The target is a carbonic anhydrase from Candidatus Levybacteria, possibly just one domain of the protein, and the binder is a nanobody.

Target sequence: MSGKAKIGETFFTSVGCMDGRVQKAVGEYASLLFGAEYPDTITRAGLDGAFAKEDIDPEVYEAIKAMIFVSVDKHSSYGIIVHGHEECAGNPVAHDQHKKDIKKSVETIKKMVTGRNIEVRGVYVRLNPRIKIEVVI

Starting nanobody: EVQLQESGGGLVQAGGSLRLSCAASGRTFDIDFVGWFRQAPGKEREFVAEISWDSGTPYYADSVKGRFTISRDNAKNTVYLQMNSLKPEDTAVYYCAALRLEEGTKRYWGQGTQVTVSS

Folding the sequences together gives this model.
């Protein structure tokens, strides 16, 4: 786990699928939105689906939670961006279901960070015909 | 490649209105988002509002919802921020920013326009 930020370094928290195609787009969008330079990038294949379940796998939940709190508490994260994407092998569902999953994942993460005054946002990344970000919440 | 110029700032009494403009020039076809940000003295720059270039879908910071409206005039390559019911805490330099995601993600900033809301 990383230590304290250096003076002048600013961080935000990115939580979503491991798919490499979306990381730059999500990172630059959230960097602009939150006014912070560095993404603490927390990934798991199909994360939006995994965190949308009513009964989330406890090992998955605790692992993601631990990393979120490193970002929030040790790096003073400016905000949390939750993302899912089109054609996700780990969550192979239609566009509308991805957006529902992202909304539920955002709700789960908001509950997780209750008591920290931190913004949590959700986006859906389209890949076709070109990369696009659709704001979900 | 893209230049952004803000205008429309000024001094206004609390409860008043202002309309900011952000005129974009240069290579504007590939922009994905245009947004407004503000920075008060001694504070960090904060998000105010954004609009998706293609869809026109807006998104607002909680602090301005219901008071501010972002819009776009495609023919003029201009984005507007209509600010109603202004409060002293809205006092800041307002910056326009644009984000392009394709072909190496890039962001562009305007120079800022001062908004001062007096009690």
């Amino acid at each position: 786990m990383s230590g304290k930020a250096k003076i002048g370094e600013t961080f935000f928290t990115s939580v979503g699928c491991m798919d490499g195609r979306v990381q730059k787009a999500v990172g630059e969008y959230a960097s602009l939105l939150f006014g912070a330079e560095y993404p603490d990038t927390i990934t798991r294949a199909g994360l939006d689906g995994a965190f949308a379940k009513e009964d989330i796998d406890p090992e998955v939940y605790e692992a993601i939670k631990a990393m979120i709190f490193v970002s929030v508490d040790k790096h003073s994260s400016y905000g949390i961006i939750v993302h899912g994407h089109e054609e996700c092998a780990g969550n192979p569902v239609a566009h509308d279901q991805h957006k529902k999953d992202i909304k539920k994942s955002v709700e789960t993460i908001k509950k997780m960070v209750t008591g920290r005054n931190i913004e949590v946002r959700g986006v859906y990344v389209r890949l076709n015909p070109r990369i696009k970000i659709e704001v979900v919440i | 490649e893209v230049q952004l110029q803000e205008s429309g700032g000024g001094l206004v009494q609390a409860g008043g209105s202002l309309r900011l403009s952000c005129a974009a020039s240069g290579r504007t076809f590939d922009i994905d988002f245009v947004g407004w940000f503000r920075q008060a003295p001694g504070k960090e720059r904060e998000f105010v509002a954004e609009i998706s270039w293609d869809s026109g879908t807006p998104y607002y910071a909680d602090s301005v919802k219901g008071r501010f409206t972002i819009s776009r005039d495609n023919a003029k390559n201009t984005v507007y921020l209509q600010m109603n019911s202004l409060k002293p805490e809205d006092t800041a330099v307002y910056y326009c920013a644009a984000l392009r995601l394709e072909e190496g993600t890039k962001r562009y900033w305007g120079q800022g326009t001062q908004v001062t809301v007096s009690s």

On the target, the site spans a helical face (K24, A25, E28, Y29, S31, L32, L33), strand residues (R121, K132, I133, V135) and loop residues (Y78, R130, I131). Numbering is sequential along each chain, without an antibody scheme. Every edit is to the binder, and each mutant is built on and compared with the current lead, initially the starting nanobody. All structures and outcomes here are computed, with none measured in an experiment.

## Reshaping CDR3

In the binder's CDR3, L99 rests against target Y29 and E102 forms a salt bridge with target R130. What does L99I/E102D do?

It is predicted to weaken binding sharply, and no reliable complex emerges. Isoleucine branches closer to the backbone and aspartate is shorter, so either could spoil the fit.

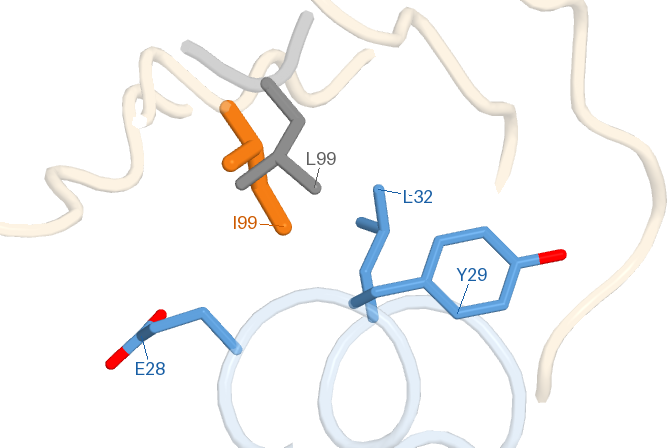
L99I beside target E28, Y29 and L32, with the old side chain gray, the new one orange and target residues blue. The close-ups each come from a single predicted structure, whose polar contacts are dashed; the text goes by what most predictions agree on, which may be fewer bonds.

## Around the target's tyrosine

Binder E50, in CDR2, hydrogen-bonds to target Y29, which L99 also touches. How does E50D/L99I fare?

This mutant underperforms badly in silico, again without a dependable binding arrangement. L99I is the common suspect, though a shorter acid might also fall short of Y29.

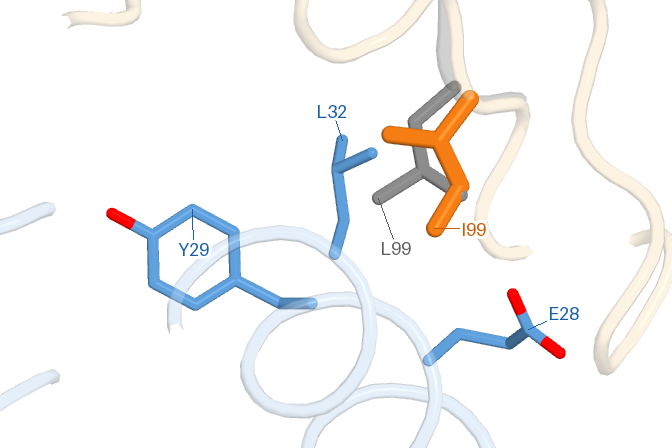
L99I near target E28, Y29 and L32.

## Neutral residues for acids

Binder D54, in CDR2, pairs with target K132, and E102 with target R130. What follows from D54Q/E102Y?

Predicted binding weakens greatly, and the binder's placement becomes uncertain. Lost charge attraction or added bulk beside these basic residues may be responsible.

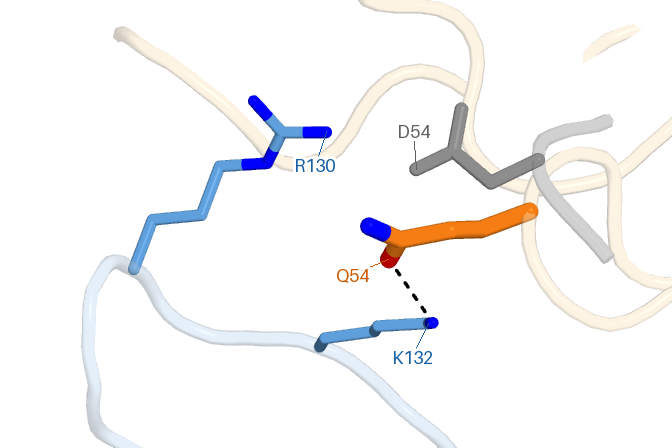
D54Q with target R130 and K132.

## Smaller side chains in CDR2 and CDR3

Binder Y59 lies against target R121 and hydrogen-bonds to it, while E102 holds its salt bridge to target R130. Where does Y59H/E102S lead?

The mutant outperforms the start in silico and becomes the current lead. H59 meets target V135, S102 only grazes R130, and binder R107 gains contact with target L32. The E102 salt bridge appears dispensable, but the contacts do not clearly explain the gain.

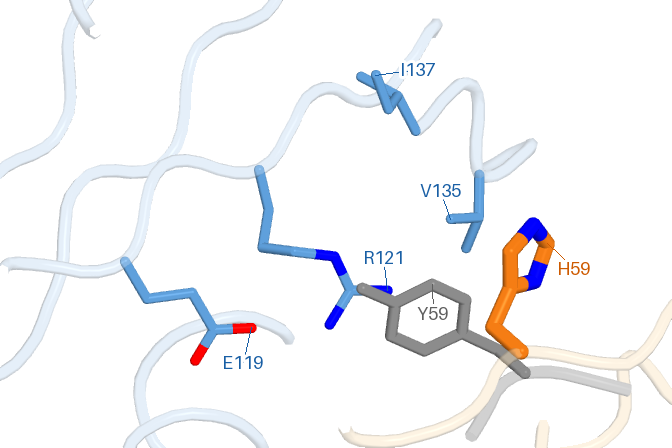
Y59H among target E119, R121, V135 and I137.

## Hydrophobic residues by the lysine

Binder D32, in CDR1, and D54 both form salt bridges with target K132. How does D32Y/D54L compare?

A large loss of binding is predicted, with no trustworthy complex. The edits strip K132 of its acidic partners and substitute larger, greasier groups, a likely mismatch.

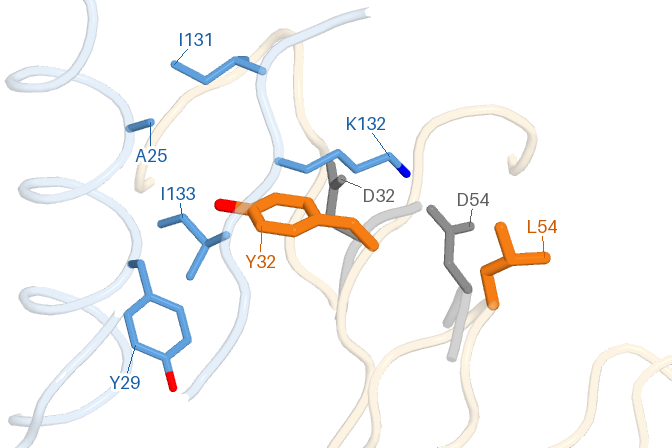
D32Y/D54L laid onto the earlier design's pose, near target A25, Y29, I131, K132 and I133.

## Relocating a charge

Binder D32 pairs with target K132, whereas S102 scarcely reaches target R130. What happens with D32N/S102D?

Predicted binding is about unchanged, so the current lead stays. N32 touches K132 and hydrogen-bonds to the target's I133 backbone, D102 contacts R130, and binder D54 gains a salt bridge to R130. Asparagine may work because it keeps aspartate's size and polarity.

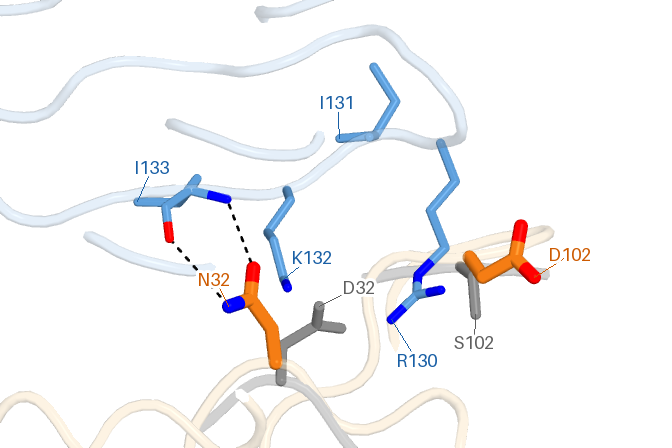
D32N/S102D beside target R130, I131, K132 and I133.

## Polar edits in CDR2

Binder S52 has no consistent target contact, and H59 touches target V135. What does S52D/H59N bring?

It is predicted to strengthen binding, and both edits are carried forward. D52 forms a salt bridge with target K132, and D54 adds one with target R130. N59 and the backbone of binder Y60 hydrogen-bond to target R121. The extra acid and the hydrogen bonds could each contribute.

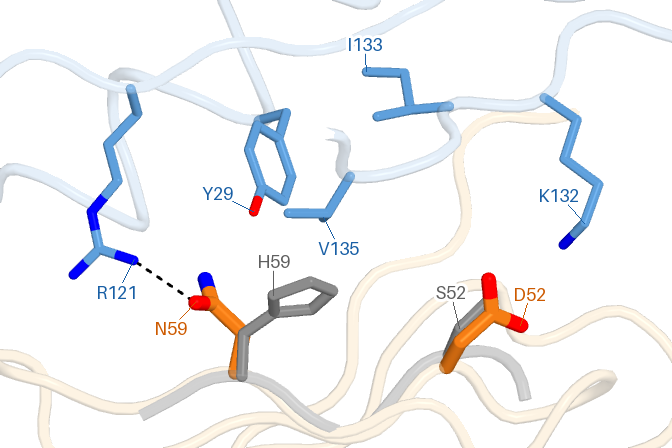
S52D/H59N with target Y29, R121, K132, I133 and V135.

## Proline and lysine

Binder F33, in CDR1, contacts target Y29, I133 and V135. R107, in CDR3, pairs with target E28, hydrogen-bonds to S31 and touches L32. How does F33P/R107K perform?

It underperforms the current lead in silico. P33 retains only Y29 and K107 only E28, although binder D30 gains a salt bridge to target R130. Lysine preserves the charge but probably cannot match the spread of arginine's contacts, and proline may distort CDR1.

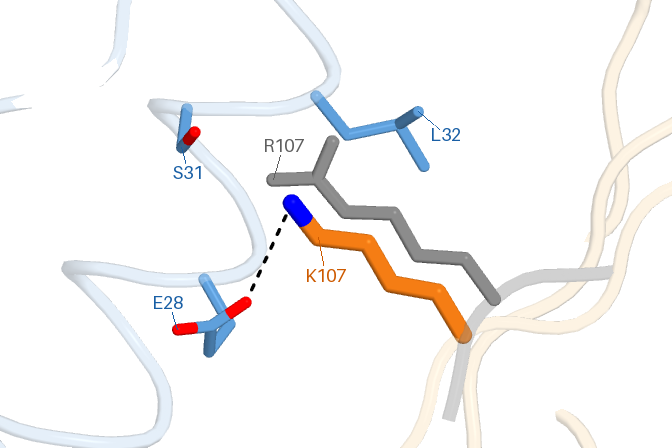
R107K facing target E28, S31 and L32.

## Isoleucine and methionine in CDR3

Binder L99 now lies against target Y29 and L32, while S102 makes no lasting contact. What comes of L99I/S102M?

Weaker binding is predicted. I99 keeps L32 but loses Y29, M102 reaches target R130, and binder R107 gains a hydrogen bond to the target's E28 backbone. Every L99I mutant so far has lost ground, suggesting that leucine's shape matters, though the edit never appears alone.

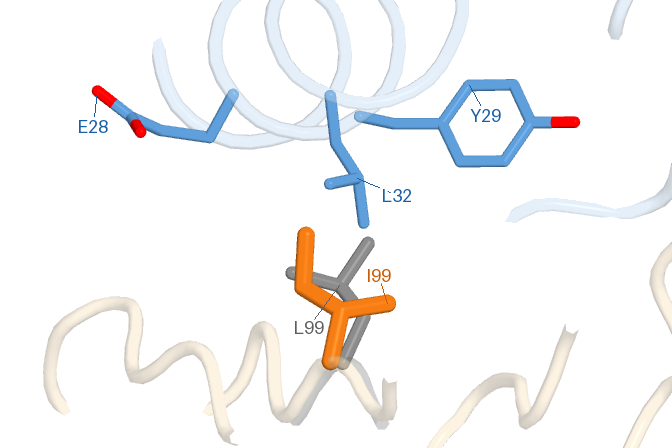
L99I against target E28, Y29 and L32.

## Aspartate in CDR1, serine in CDR2

Binder F29 has no stable contact with the target, while D54 pairs with target R130 and K132. What is the effect of F29D/D54S?

The mutant performs about level in silico and is not adopted. Binder D29 stays out of contact, S54 hydrogen-bonds to K132, and binder Y60 loses its bond to target R121. A small polar residue may suffice at position 54 with D52 nearby.

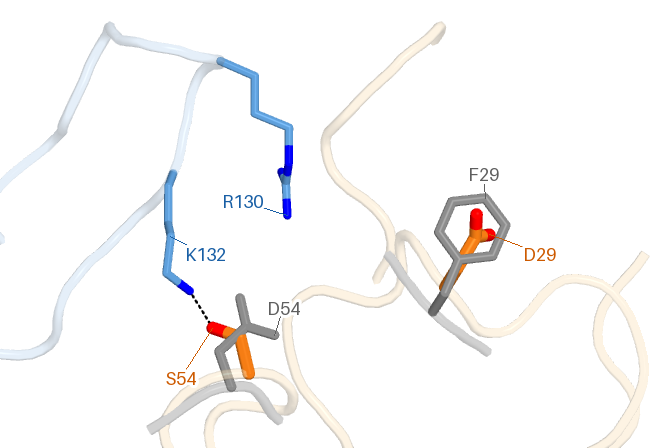
F29D/D54S with target R130 and K132.

## Glutamine and serine

In the current lead, D32 pairs with target R130, and L99 touches target Y29 and L32. How does D32Q/L99S turn out?

It is predicted to weaken binding severely, leaving no credible complex. Serine gives up leucine's hydrophobic surface, and glutamine is longer than the asparagine tolerated earlier, so either could be at fault.

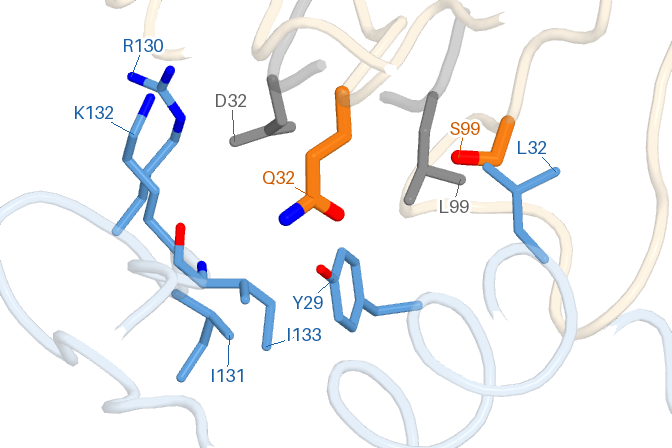
D32Q/L99S near target Y29, L32, R130, I131, K132 and I133.

## A different ring in CDR1

Binder F33 sits against target Y29, I133 and V135, while T57 in CDR2 has no regular contact. What does F33H/T57S change?

This mutant outperforms the current lead in silico and replaces it. H33 keeps only I133, and S57 remains out of contact. Binder D32 now engages target K132 through a salt bridge and a backbone hydrogen bond, although the Y60 bond to target R121 and the L99 contact with target L32 disappear. The smaller ring may let CDR1 settle closer, but a role for T57S cannot be excluded.

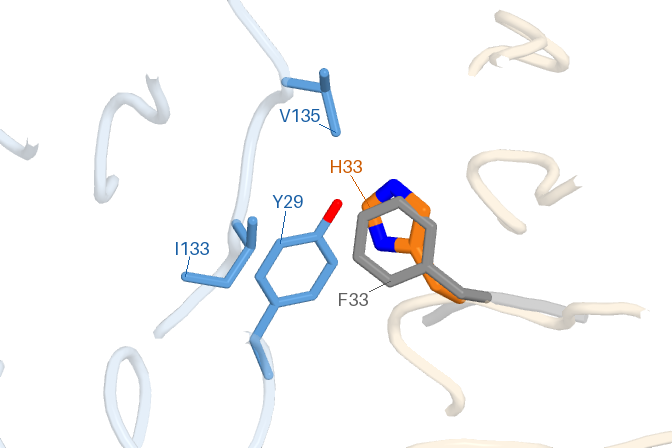
F33H beside target Y29, I133 and V135.

## Glutamine in CDR1, aspartate in CDR3

Binder D30 touches target R130, and L101 in CDR3 lies against target A25 and I133. How does D30Q/L101D do?

Predicted binding falls steeply. Q30 still touches R130, but D101 trades A25 and I133 for target I131. Placing a charge against this hydrophobic patch is probably costly, and losing the acid near R130 may add to it.

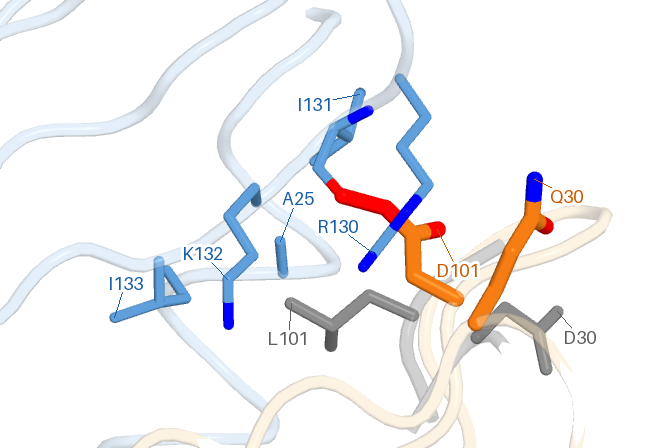
D30Q/L101D among target A25, R130, I131, K132 and I133.

## One smaller, one larger

Binder E50 hydrogen-bonds to target Y29, and L101 contacts target A25 and I133. What results from E50A/L101W?

The mutant underperforms in silico. W101 adds target E28 and I131 to leucine's contacts, but A50 lets go of Y29. Binder D32 loses its salt bridge to target K132, and L99 shifts from E28 to target L32. The larger ring may displace its neighbours, or simply fail to make up for the missing hydrogen bond.

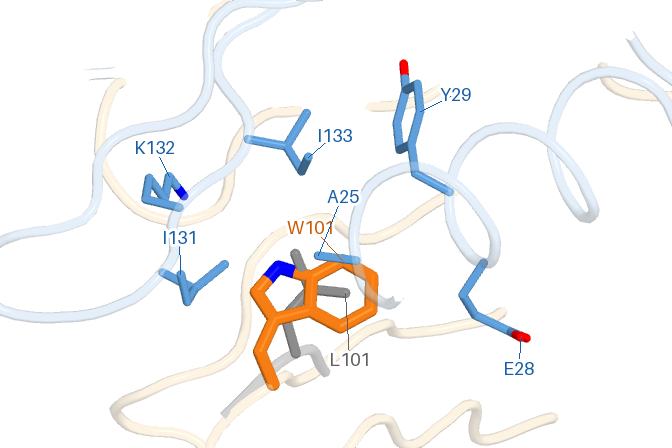
L101W with target A25, E28, Y29, I131, K132 and I133.

## Along the helix

In CDR3, binder T105 touches target K24 and E28, while R107 engages target E28, S31 and L32. How does T105Q/R107W compare?

It is predicted to weaken binding. Q105 keeps only K24, and binder L99 also loses E28. W107 lies against target Y29 and L32 and hydrogen-bonds to the E28 backbone, but lacks the salt bridge and the S31 bond. K107 lost that S31 bond too, hinting that arginine's combination of contacts matters.

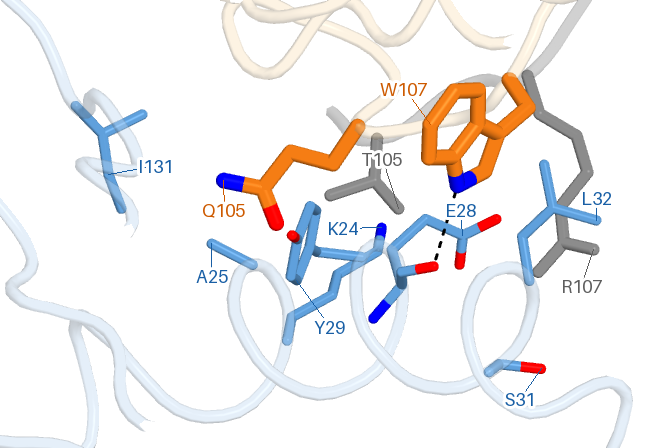
T105Q/R107W along target K24, A25, E28, Y29, S31, L32 and I131.

## Glutamate and asparagine

Binder D32 pairs with target K132 and hydrogen-bonds to the I133 backbone, and L99 touches target E28 and Y29. What does D32E/L99N do?

It underperforms by a wide margin in silico, and the complex cannot be placed reliably. Glutamate keeps the charge but may be too long, while asparagine puts a polar group where leucine covered Y29.

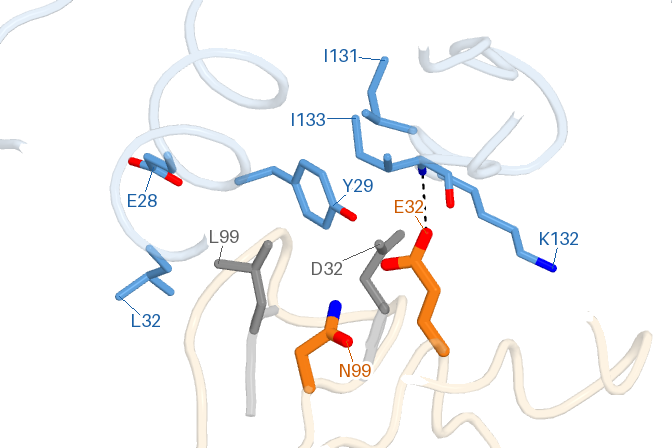
D32E/L99N near target E28, Y29, L32, I131, K132 and I133.

## Tyrosine and isoleucine in CDR2

Binder D54 pairs with target R130 and K132, and N59 hydrogen-bonds to target R121. Where does D54Y/N59I land?

Much weaker binding is predicted. Y54 hydrogen-bonds to R130 but leaves K132, and I59 only brushes target Y29, R121 and V135. CDR1 rearranges too, with binder H33 taking over D32's hydrogen bond to the target's I133 backbone. Bulk at position 54 and the lost R121 bond are both plausible causes.

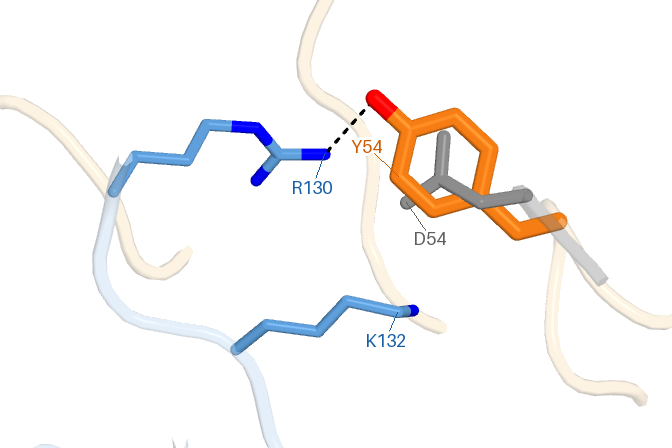
D54Y beside target R130 and K132.

## Valine and proline

Binder I31, in CDR1, lightly touches target R130 and K132, while L101 contacts target A25 and I133. How does I31V/L101P fare?

The edits are predicted to weaken binding markedly. V31 has no consistent contact, and P101 keeps A25 but exchanges I133 for target I131. Proline may both shorten the reach toward I133 and bend CDR3.

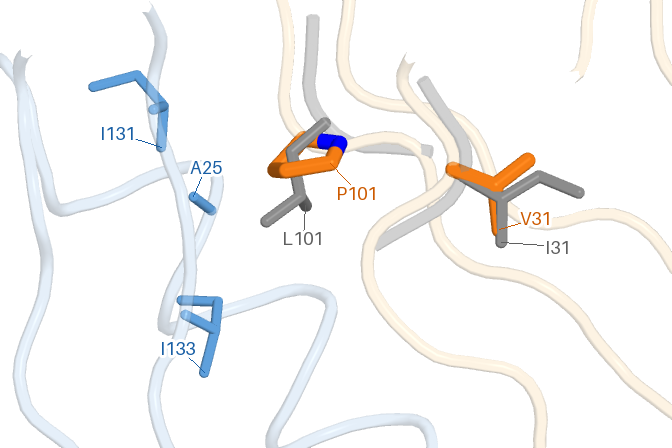
I31V/L101P with target A25, I131 and I133.

## What the predictions favor

The best design carries F33H/S52D/T57S/Y59N/E102S relative to the start. It far outperforms the starting nanobody in silico, with a confidently modelled interface.

Final nanobody: EVQLQESGGGLVQAGGSLRLSCAASGRTFDIDHVGWFRQAPGKEREFVAEIDWDSGSPNYADSVKGRFTISRDNAKNTVYLQMNSLKPEDTAVYYCAALRLSEGTKRYWGQGTQVTVSS

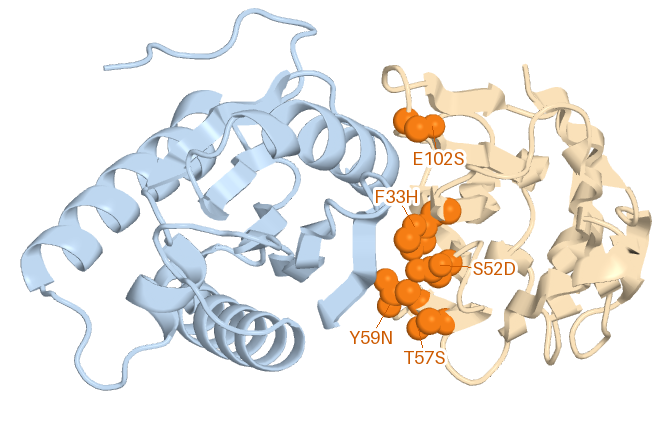
The whole final complex, with the target pale blue, the binder pale orange and side chains that differ from the start as orange spheres.

Because edits came in pairs, the preference at any single position is an inference. Around target R130 and K132, the predictions favor short acidic side chains at binder positions 32, 52 and 54. N32 and S54 appear tolerated, whereas every mutant with a larger residue at 32 or 54 fares much worse. Nearby, the favored design has histidine at 33 against target I133, asparagine at 59 bonding to target R121, and just a serine at 102.

Along the target's helix, the predictions favor leucine at binder 99 against Y29, leucine at 101 between A25 and I133, glutamate at 50 bonding to Y29, and arginine at 107 spanning E28, S31 and L32. The binder's framework residues F37, W109, F47 and E44, never edited, complete the interface against target L32, L33 and Y78.

The changes to avoid are extra bulk beside target K132, polar or reshaped replacements for the two leucines, and proline at 33 or 101. Even conservative swaps such as leucine to isoleucine or arginine to lysine deserve caution, since this surface appears to select for shape as well as chemistry.